Researcher: What surface does this binder cover? The target is a phytanoyl-CoA dioxygenase family protein from Alphaproteobacteria.

Target sequence: MADKDLRENFERDGYVFPLEIMTAEEARACRKRLEDLEAGAHPPLKRPLNEYLRGTAHYLSMLAADLSQDSRILGAVEQLLGPDLLVWSCEFFIKEAGSTRMISWHQDLTYWGLGEEAEEVTAWLALSRSDQASGCMKFVPGSHQNMIVPHRDTFNANNLLSRGQEIAVEVHEEEAVAVELEPGQLSLHHGRIFHGSGANASGDRRIGVAIRYITPRVRQQVGEKDYAMLVRGVDEYGHFHLIAPPARDFGVYEQELFERVYASQLNVFAQGVDPKIPLYASNRADS

Starting binder, 64 residues: SREEERDRRDRRELYLAQYRARFLFMAIEDDSASPEERELFKKLIKRIAELLERIYKRRKEAES

Predicted starting complex, target first:
Amino acid sequence: MADKDLRENFERDGYVFPLEIMTAEEARACRKRLEDLEAGAHPPLKRPLNEYLRGTAHYLSMLAADLSQDSRILGAVEQLLGPDLLVWSCEFFIKEAGSTRMISWHQDLTYWGLGEEAEEVTAWLALSRSDQASGCMKFVPGSHQNMIVPHRDTFNANNLLSRGQEIAVEVHEEEAVAVELEPGQLSLHHGRIFHGSGANASGDRRIGVAIRYITPRVRQQVGEKDYAMLVRGVDEYGHFHLIAPPARDFGVYEQELFERVYASQLNVFAQGVDPKIPLYASNRADS
Amino acid sequence: SREEERDRRDRRELYLAQYRARFLFMAIEDDSASPEERELFKKLIKRIAELLERIYKRRKEAES
């Protein structure tokens, strides 16, 4: 895809897909590596496997780190964010065959504390067929031009999983596009785009890898300095502690690094956990 | 000014609430969140919405 077309489409729509990143054979090999890991092809773990794979997969999984650094993915992301790239998070999204789980309409940046104008792009790589039958994502074209809107429990009374996470404004679902990807294809989407996904009514798992790229200008707005992986260019801002990719799948060093990062993140989390702390008391200071 | 101080306080609270929601959202996404974690997430989303509305209203008024 020509660079001019990629950037123009992304600016207009808030997403681009499909991008041809790897062959179906390469994607099958990636899927096998993931499924072998799930089947126990790793050293002993202190925590359930899923806790390592939600947002921090690239610390521990060579598969996740390799994909986060894949030159074909980075080449596309660079066209949108420029030459200096950090990976802020990487996770595997798995929707099992027959799962009724769905994700209501939302904007990703609502949940991250990076600020609504954070320079962020999510790359979502399909490791299985992702279509409407298997619960693919849907994007609302141009919706990234909105600010982060309030999210509340509205409209979706028929799905209990979505009740506490709905966008507070009316979403024109008739304008949404289904993000249909074959194994090895990629979508890119903006952190403010309205998106969701439906149930997996198919006979196979729907498997994707979400890699969240940011520029070094982005920062966590409160708390201790968080962590990121520099994958292209240089970081002249120093807003994040930089981590190296894993040398082994779930090795002793990698698991120890994870525990240090997790402890640091819990310290920030704990600053607001107790309802009696001043941040909750600020509800009474308005009007 | 007083208005600037209120805005900084609201933004700090917003960003902390969003940061906390990040970790709860991930636990909800992989279906491992406890009932207490789900309840906290709902409270944080409601508070985030209130703070966003307050901040945006202030911004809109400053533009007029």

Modeller: A broad one, largely loops and helices, mixing aromatic and charged side chains. The binder meets it with two helices and their connecting loop. Every structure and binding outcome here is a computational prediction, not a measurement.

Researcher: Each design modifies the running best. In the binder's second helix, E37 has no lasting target contact. Is E37→Q worth pursuing?

Modeller: Yes, predicted binding improves, making this the running best. Q37 hydrogen-bonds to the target's P278 backbone, probably because its amide can donate a hydrogen bond where glutamate cannot.

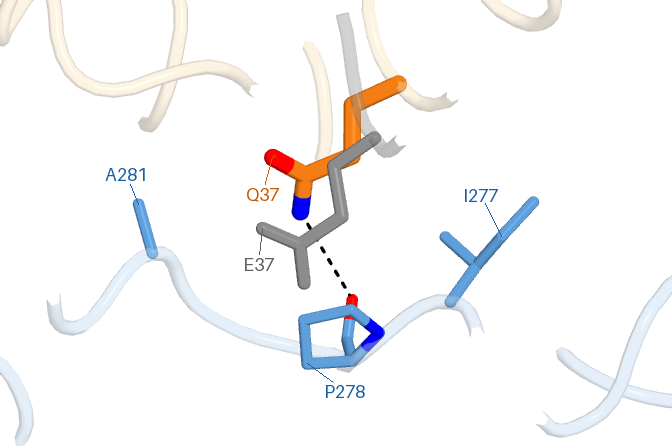
E37→Q near target I277, P278 and A281, with the old side chain gray, the new one orange and target residues blue. In every panel, a dashed line is a polar contact in that particular model; the discussion ignores those that don't recur across predictions.

Researcher: First-helix F25 rests against target H106 and Y111, and second-helix I45 against Y111, H151 and R152. Do F25→R and I45→M push affinity up or down?

Modeller: Up, in the prediction, and both are carried forward. R25 keeps those neighbours and adds a salt bridge to target E166, while M45 trades R152 for D153. The charge pairing plausibly helps, though neither substitution is isolated.

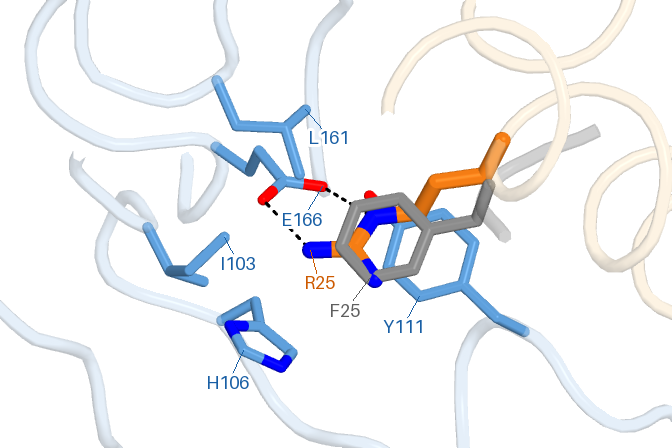
F25→R among target H106, Y111 and E166.

Researcher: K42, in the second helix, only grazes target D153. Would I regret ordering K42→A?

Modeller: Not really; computed binding is about the same, and the running best stands. Alanine sits against D153, and the lysine's charge apparently contributes little.

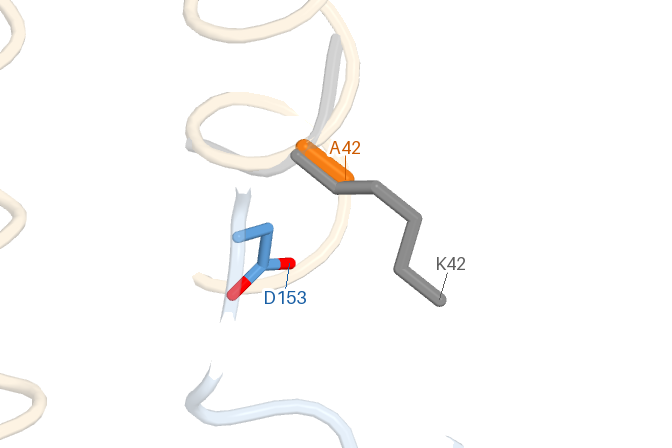
K42→A beside target D153.

Researcher: First-helix Q18 lies against target T110. Is Q18→N a gain, a loss or neutral?

Modeller: A large predicted loss, so it is dropped. The binder can no longer be placed reliably. Asparagine keeps the amide but is one carbon shorter, suggesting that reach or fit matters here.

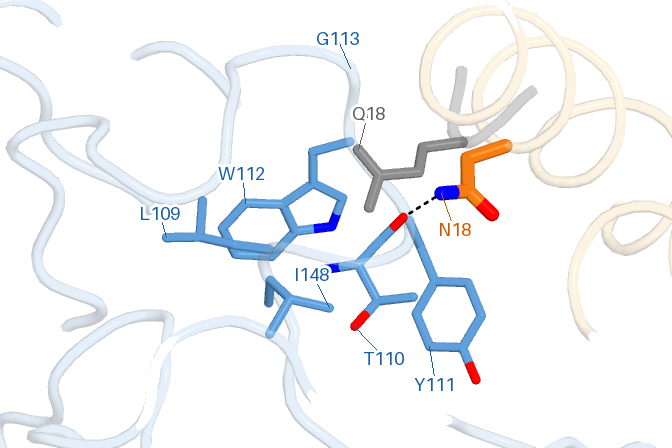
Q18→N near target T110, Y111 and W112.

Researcher: Late in the first helix, I28 touches target F155 and E29 forms a salt bridge with R54. True or false: I28→T with E29→D weakens binding.

Modeller: True, as modelled, and neither is kept. T28 has no steady partner, while D29 meets target I103 and the R101 backbone instead of R54. Losing either the hydrophobic contact or the salt bridge could explain it.

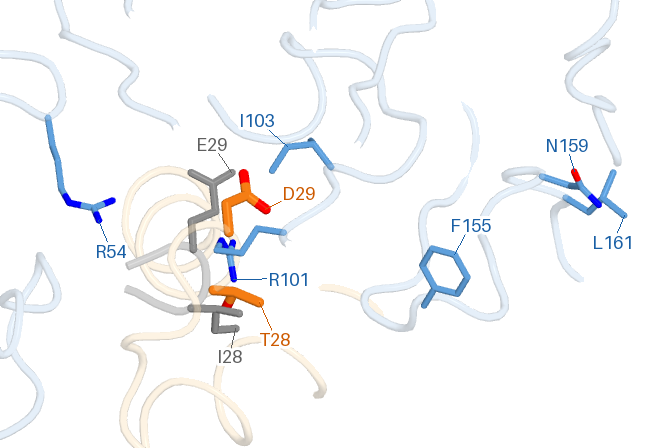
I28→T and E29→D near target R54, R101, I103 and F155.

Researcher: In the binder's loop, D31 has no steady partner and S32 makes a backbone hydrogen bond with target S282. Second-helix K57 has no lasting contact. Are D31→E, S32→V and K57→A worth pursuing together?

Modeller: Yes, predicted binding is better, and this becomes the running best. The longer E31 forms a salt bridge with target R101, V32 settles against Y280 and A281, and A57 remains unengaged. Binder D30 also gains hydrogen bonds to N50 and Y280. The loop seems better anchored, but credit cannot be divided.

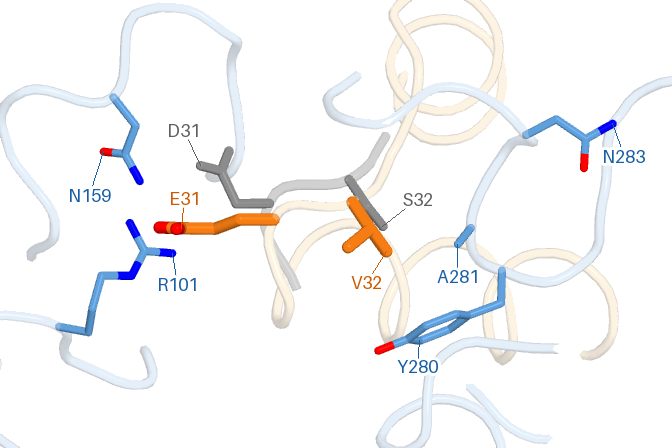
D31→E and S32→V near target R101, Y280 and A281.

Researcher: First-helix Y15 touches target G115 and Q221. Second-helix Y56 lies along M147, hydrogen-bonding to E116 and the I148 backbone. Which way do Y15→W and Y56→L move affinity?

Modeller: Down, by prediction, so we keep both tyrosines. W15 retains the same partners, but L56 touches only target P150. Leucine's side chain cannot hydrogen-bond, making it the likelier cause.

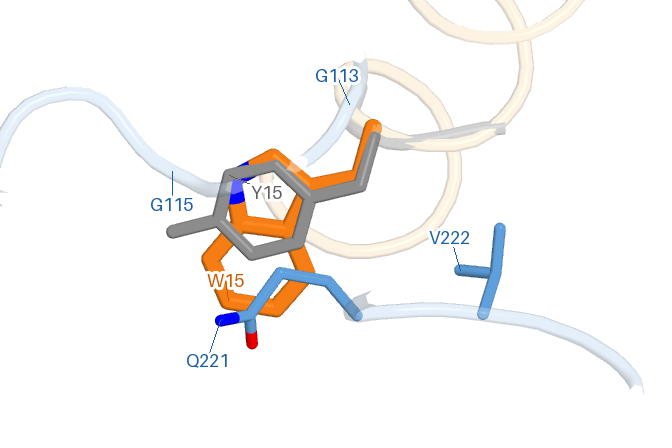
Y15→W near target G115 and Q221.

Researcher: Binder Q18 touches target T110, and F23, on the same helix, meets Q265 and L279. Would I regret Q18→R with F23→Y?

Modeller: Probably; modelled binding is far worse, and the pair is discarded. R18 hydrogen-bonds to the T110 backbone, Y23 keeps only L279, and the binder shifts position. The larger side chains may not fit the original arrangement.

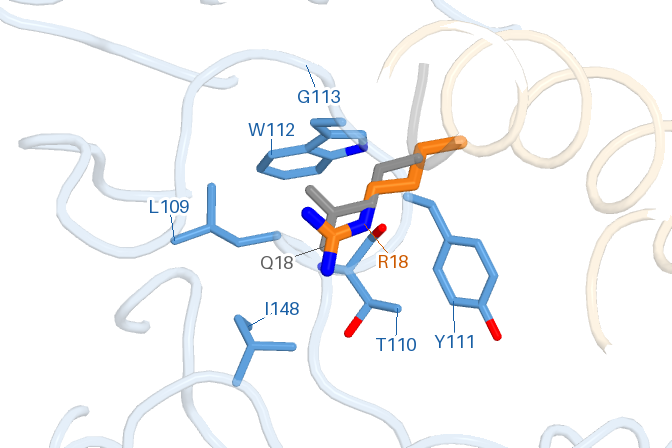
Q18→R near target T110, Y111 and W112.

Researcher: Binder Y15 contacts target G115 and Q221, and Y19, a turn along, contacts Q220 and V268. How would you label Y15→N with Y19→I?

Modeller: A predicted loss, not carried forward. N15 touches target G113, Q221 and V222, and I19 adds G113 to its old partners. Binder R22 loses its backbone hydrogen bond with Y111, so perhaps the smaller side chains seat the helix differently.

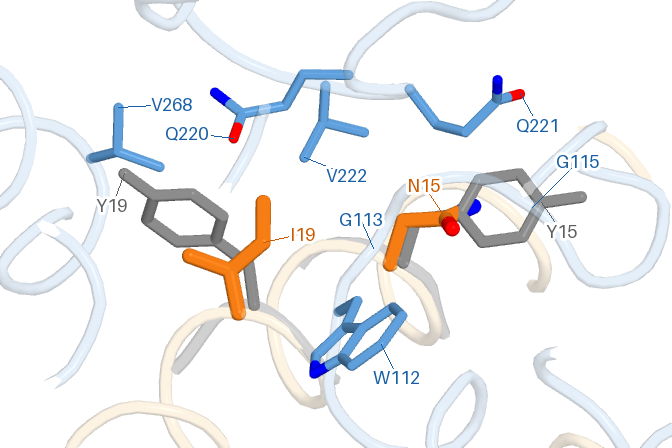
Y15→N and Y19→I near target G113, Q220, Q221 and V268.

Researcher: Back to binder K42, at the edge of target D153. True or false: K42→L makes a weaker binder.

Modeller: False; predicted binding hardly shifts, and the running best stays. L42 merely brushes target F155. Together with the alanine result, this suggests a tolerant, peripheral position.

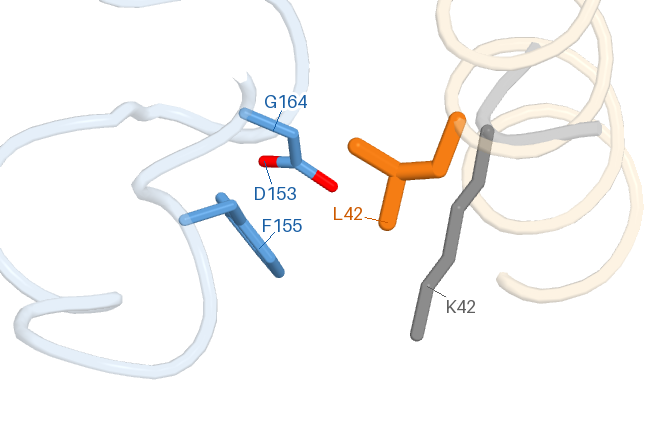
K42→L near target D153 and F155.

Researcher: First-helix A27 sits against target Y280, and loop residue E31 pairs with R101. Is A27→L with E31→R worth pursuing?

Modeller: No, it is expected to bind far worse and is set aside. L27 only skims P278 and Y280, R31 scarcely meets R101, and binder D30 loses Y280. Leucine may crowd the site, and arginine replaces an attraction with like charges.

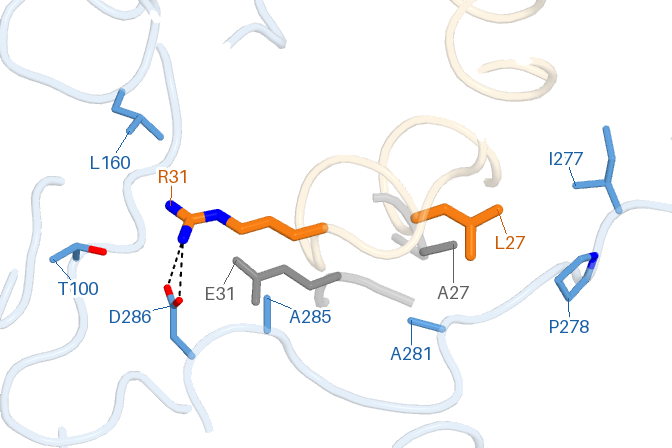
A27→L and E31→R near target T100, I277, P278 and A281.

Researcher: In the first helix, A21 lightly touches target Y111 and I28 rests on F155. What is your view of A21→E with I28→M: up or down?

Modeller: Sharply down in the prediction, so neither stays. No dependable bound arrangement emerges. Glutamate might be too large and charged beside Y111, but there are no contacts to explain the result.

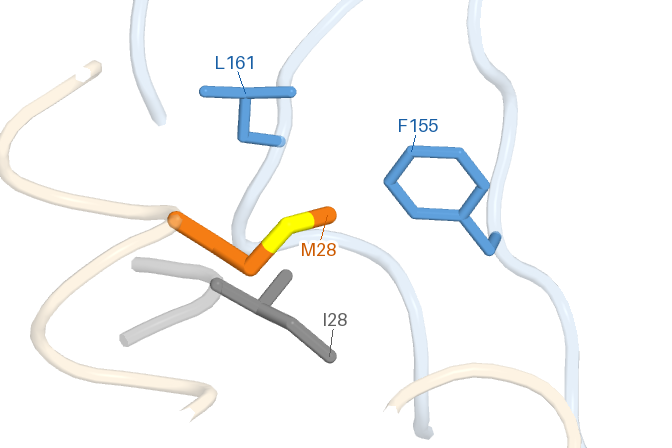
I28→M near target F155 and L161.

Researcher: First-helix R20 lies against target F269 and hydrogen-bonds to its backbone. Binder Q37 now bonds to the backbones of P278 and Y280. Would I regret R20→F with Q37→V?

Modeller: Probably; computed binding is much worse, and both are dropped. The binder's placement becomes uncertain. Neither new side chain can donate those hydrogen bonds, a plausible cause.

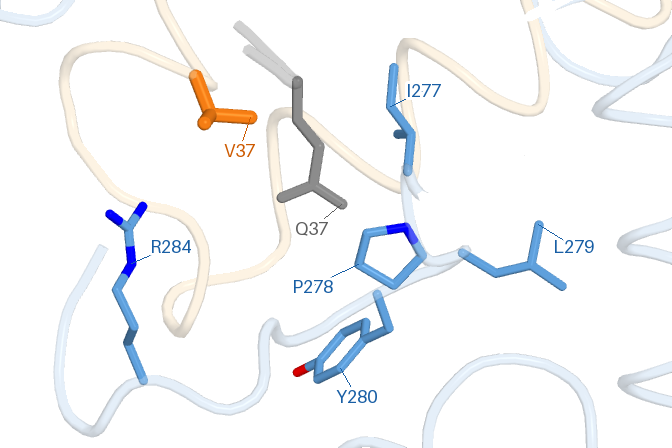
Q37→V, laid onto the earlier design's pose, near target P278, L279 and Y280.

Researcher: Binder Y19 touches target Q220 and V268, while R20 and L24, on the same helix, both meet F269. Gain, loss or neutral for Y19→F, R20→I and L24→V?

Modeller: A modelled loss, leaving the running best unchanged. All three touch F269, and I20 also reaches target G272 and V273. However, R20's hydrogen bond is gone, and binder I28 and F41 lose F155. The added hydrophobic contact apparently does not compensate.

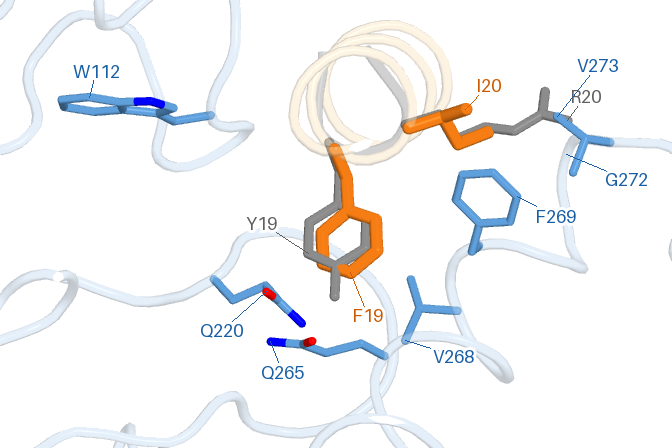
Y19→F and R20→I near target Q220, V268, F269 and V273.

Researcher: Along the first helix, R12 touches target V222, E29 and D30 both pair with R54, and D30 hydrogen-bonds to N50 and Y280. True or false: R12→H, E29→R and D30→E weaken binding.

Modeller: True, the prediction is weaker, and none is kept. H12 retains V222, and R29 switches to target E91 and the R101 backbone. E30 holds R54 but loses both hydrogen bonds, so aspartate's shorter length may suit that spot.

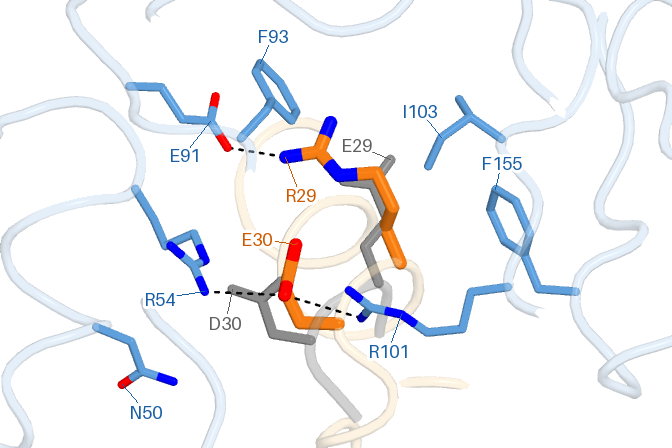
E29→R and D30→E near target N50, R54, E91 and R101.

Researcher: Binder Y19 meets target Q220 and V268. R25 lies against H106, Y111 and F155 and pairs with E166, while second-helix R59 pairs with E116. Are Y19→L, R25→K and R59→Y worth pursuing?

Modeller: No, predicted binding falls a long way, and they are discarded. L19 just brushes target Y111 and Q265, K25 keeps only Y111, and Y59 has no steady partner. The lost salt bridges probably matter, even though lysine preserves the charge at 25.

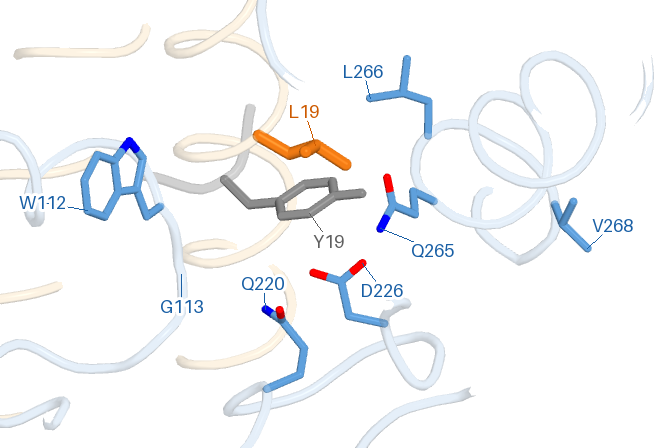
Y19→L near target Q220, Q265 and V268.

Researcher: First-helix L16 touches target V222 and Q271. Binder R22 lies against W88 and W112, pairs with D226 and makes a backbone hydrogen bond with Y111. Do L16→Y and R22→L send affinity up or down?

Modeller: Far down, as computed, so neither is adopted. Y16 moves to target N267, and L22 touches only Y111 and W112. Arginine likely suits this site by offering a positive charge to both tryptophan rings and an aspartate, though the substitution at 16 may share the blame.

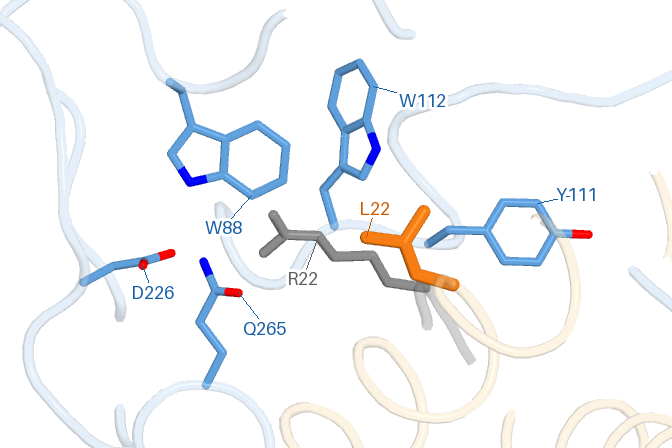
R22→L near target W88, Y111, W112 and D226.

Researcher: Which design comes out best overall?

Modeller: The one combining F25→R, D31→E, S32→V, E37→Q, I45→M and K57→A. It is predicted to bind far better than the start, with a confidently modelled interface.

Final binder: SREEERDRRDRRELYLAQYRARFLRMAIEDEVASPEQRELFKKLMKRIAELLERIYARRKEAES

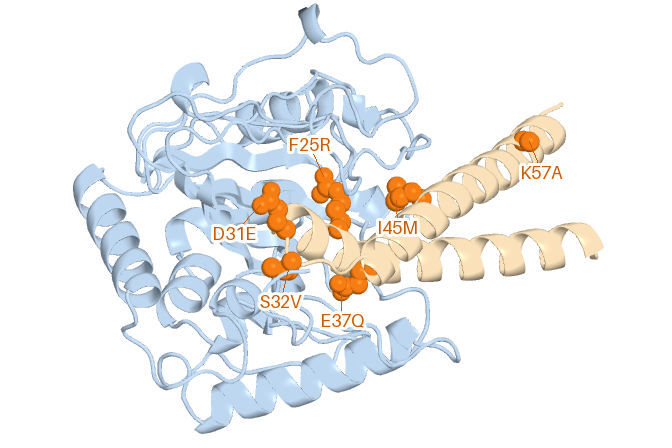
The whole final complex, with the target pale blue, the binder pale orange and side chains that differ from the start as orange spheres.

Researcher: So what does this target want from a binder?

Modeller: The predictions favor matched charges: binder arginines at 22, 25 and 59 for target D226, E166 and E116, and acids at 29, 30 and 31 for target R54 and R101. They favor hydrogen-bond donors at binder positions 20, 37 and 56 facing the target's backbone, and glutamine at 18. Aromatics at 15, 19 and 23, hydrophobics at 28, 32 and 45, and alanines at 21 and 27 complete the preferred surface, while 42 looks tolerant.

They argue against reversing those charges, replacing the donors with hydrophobics, enlarging the alanines or shortening Q18. Most substitutions came in groups, so the evidence for individual positions is firmest at 18, 37 and 42.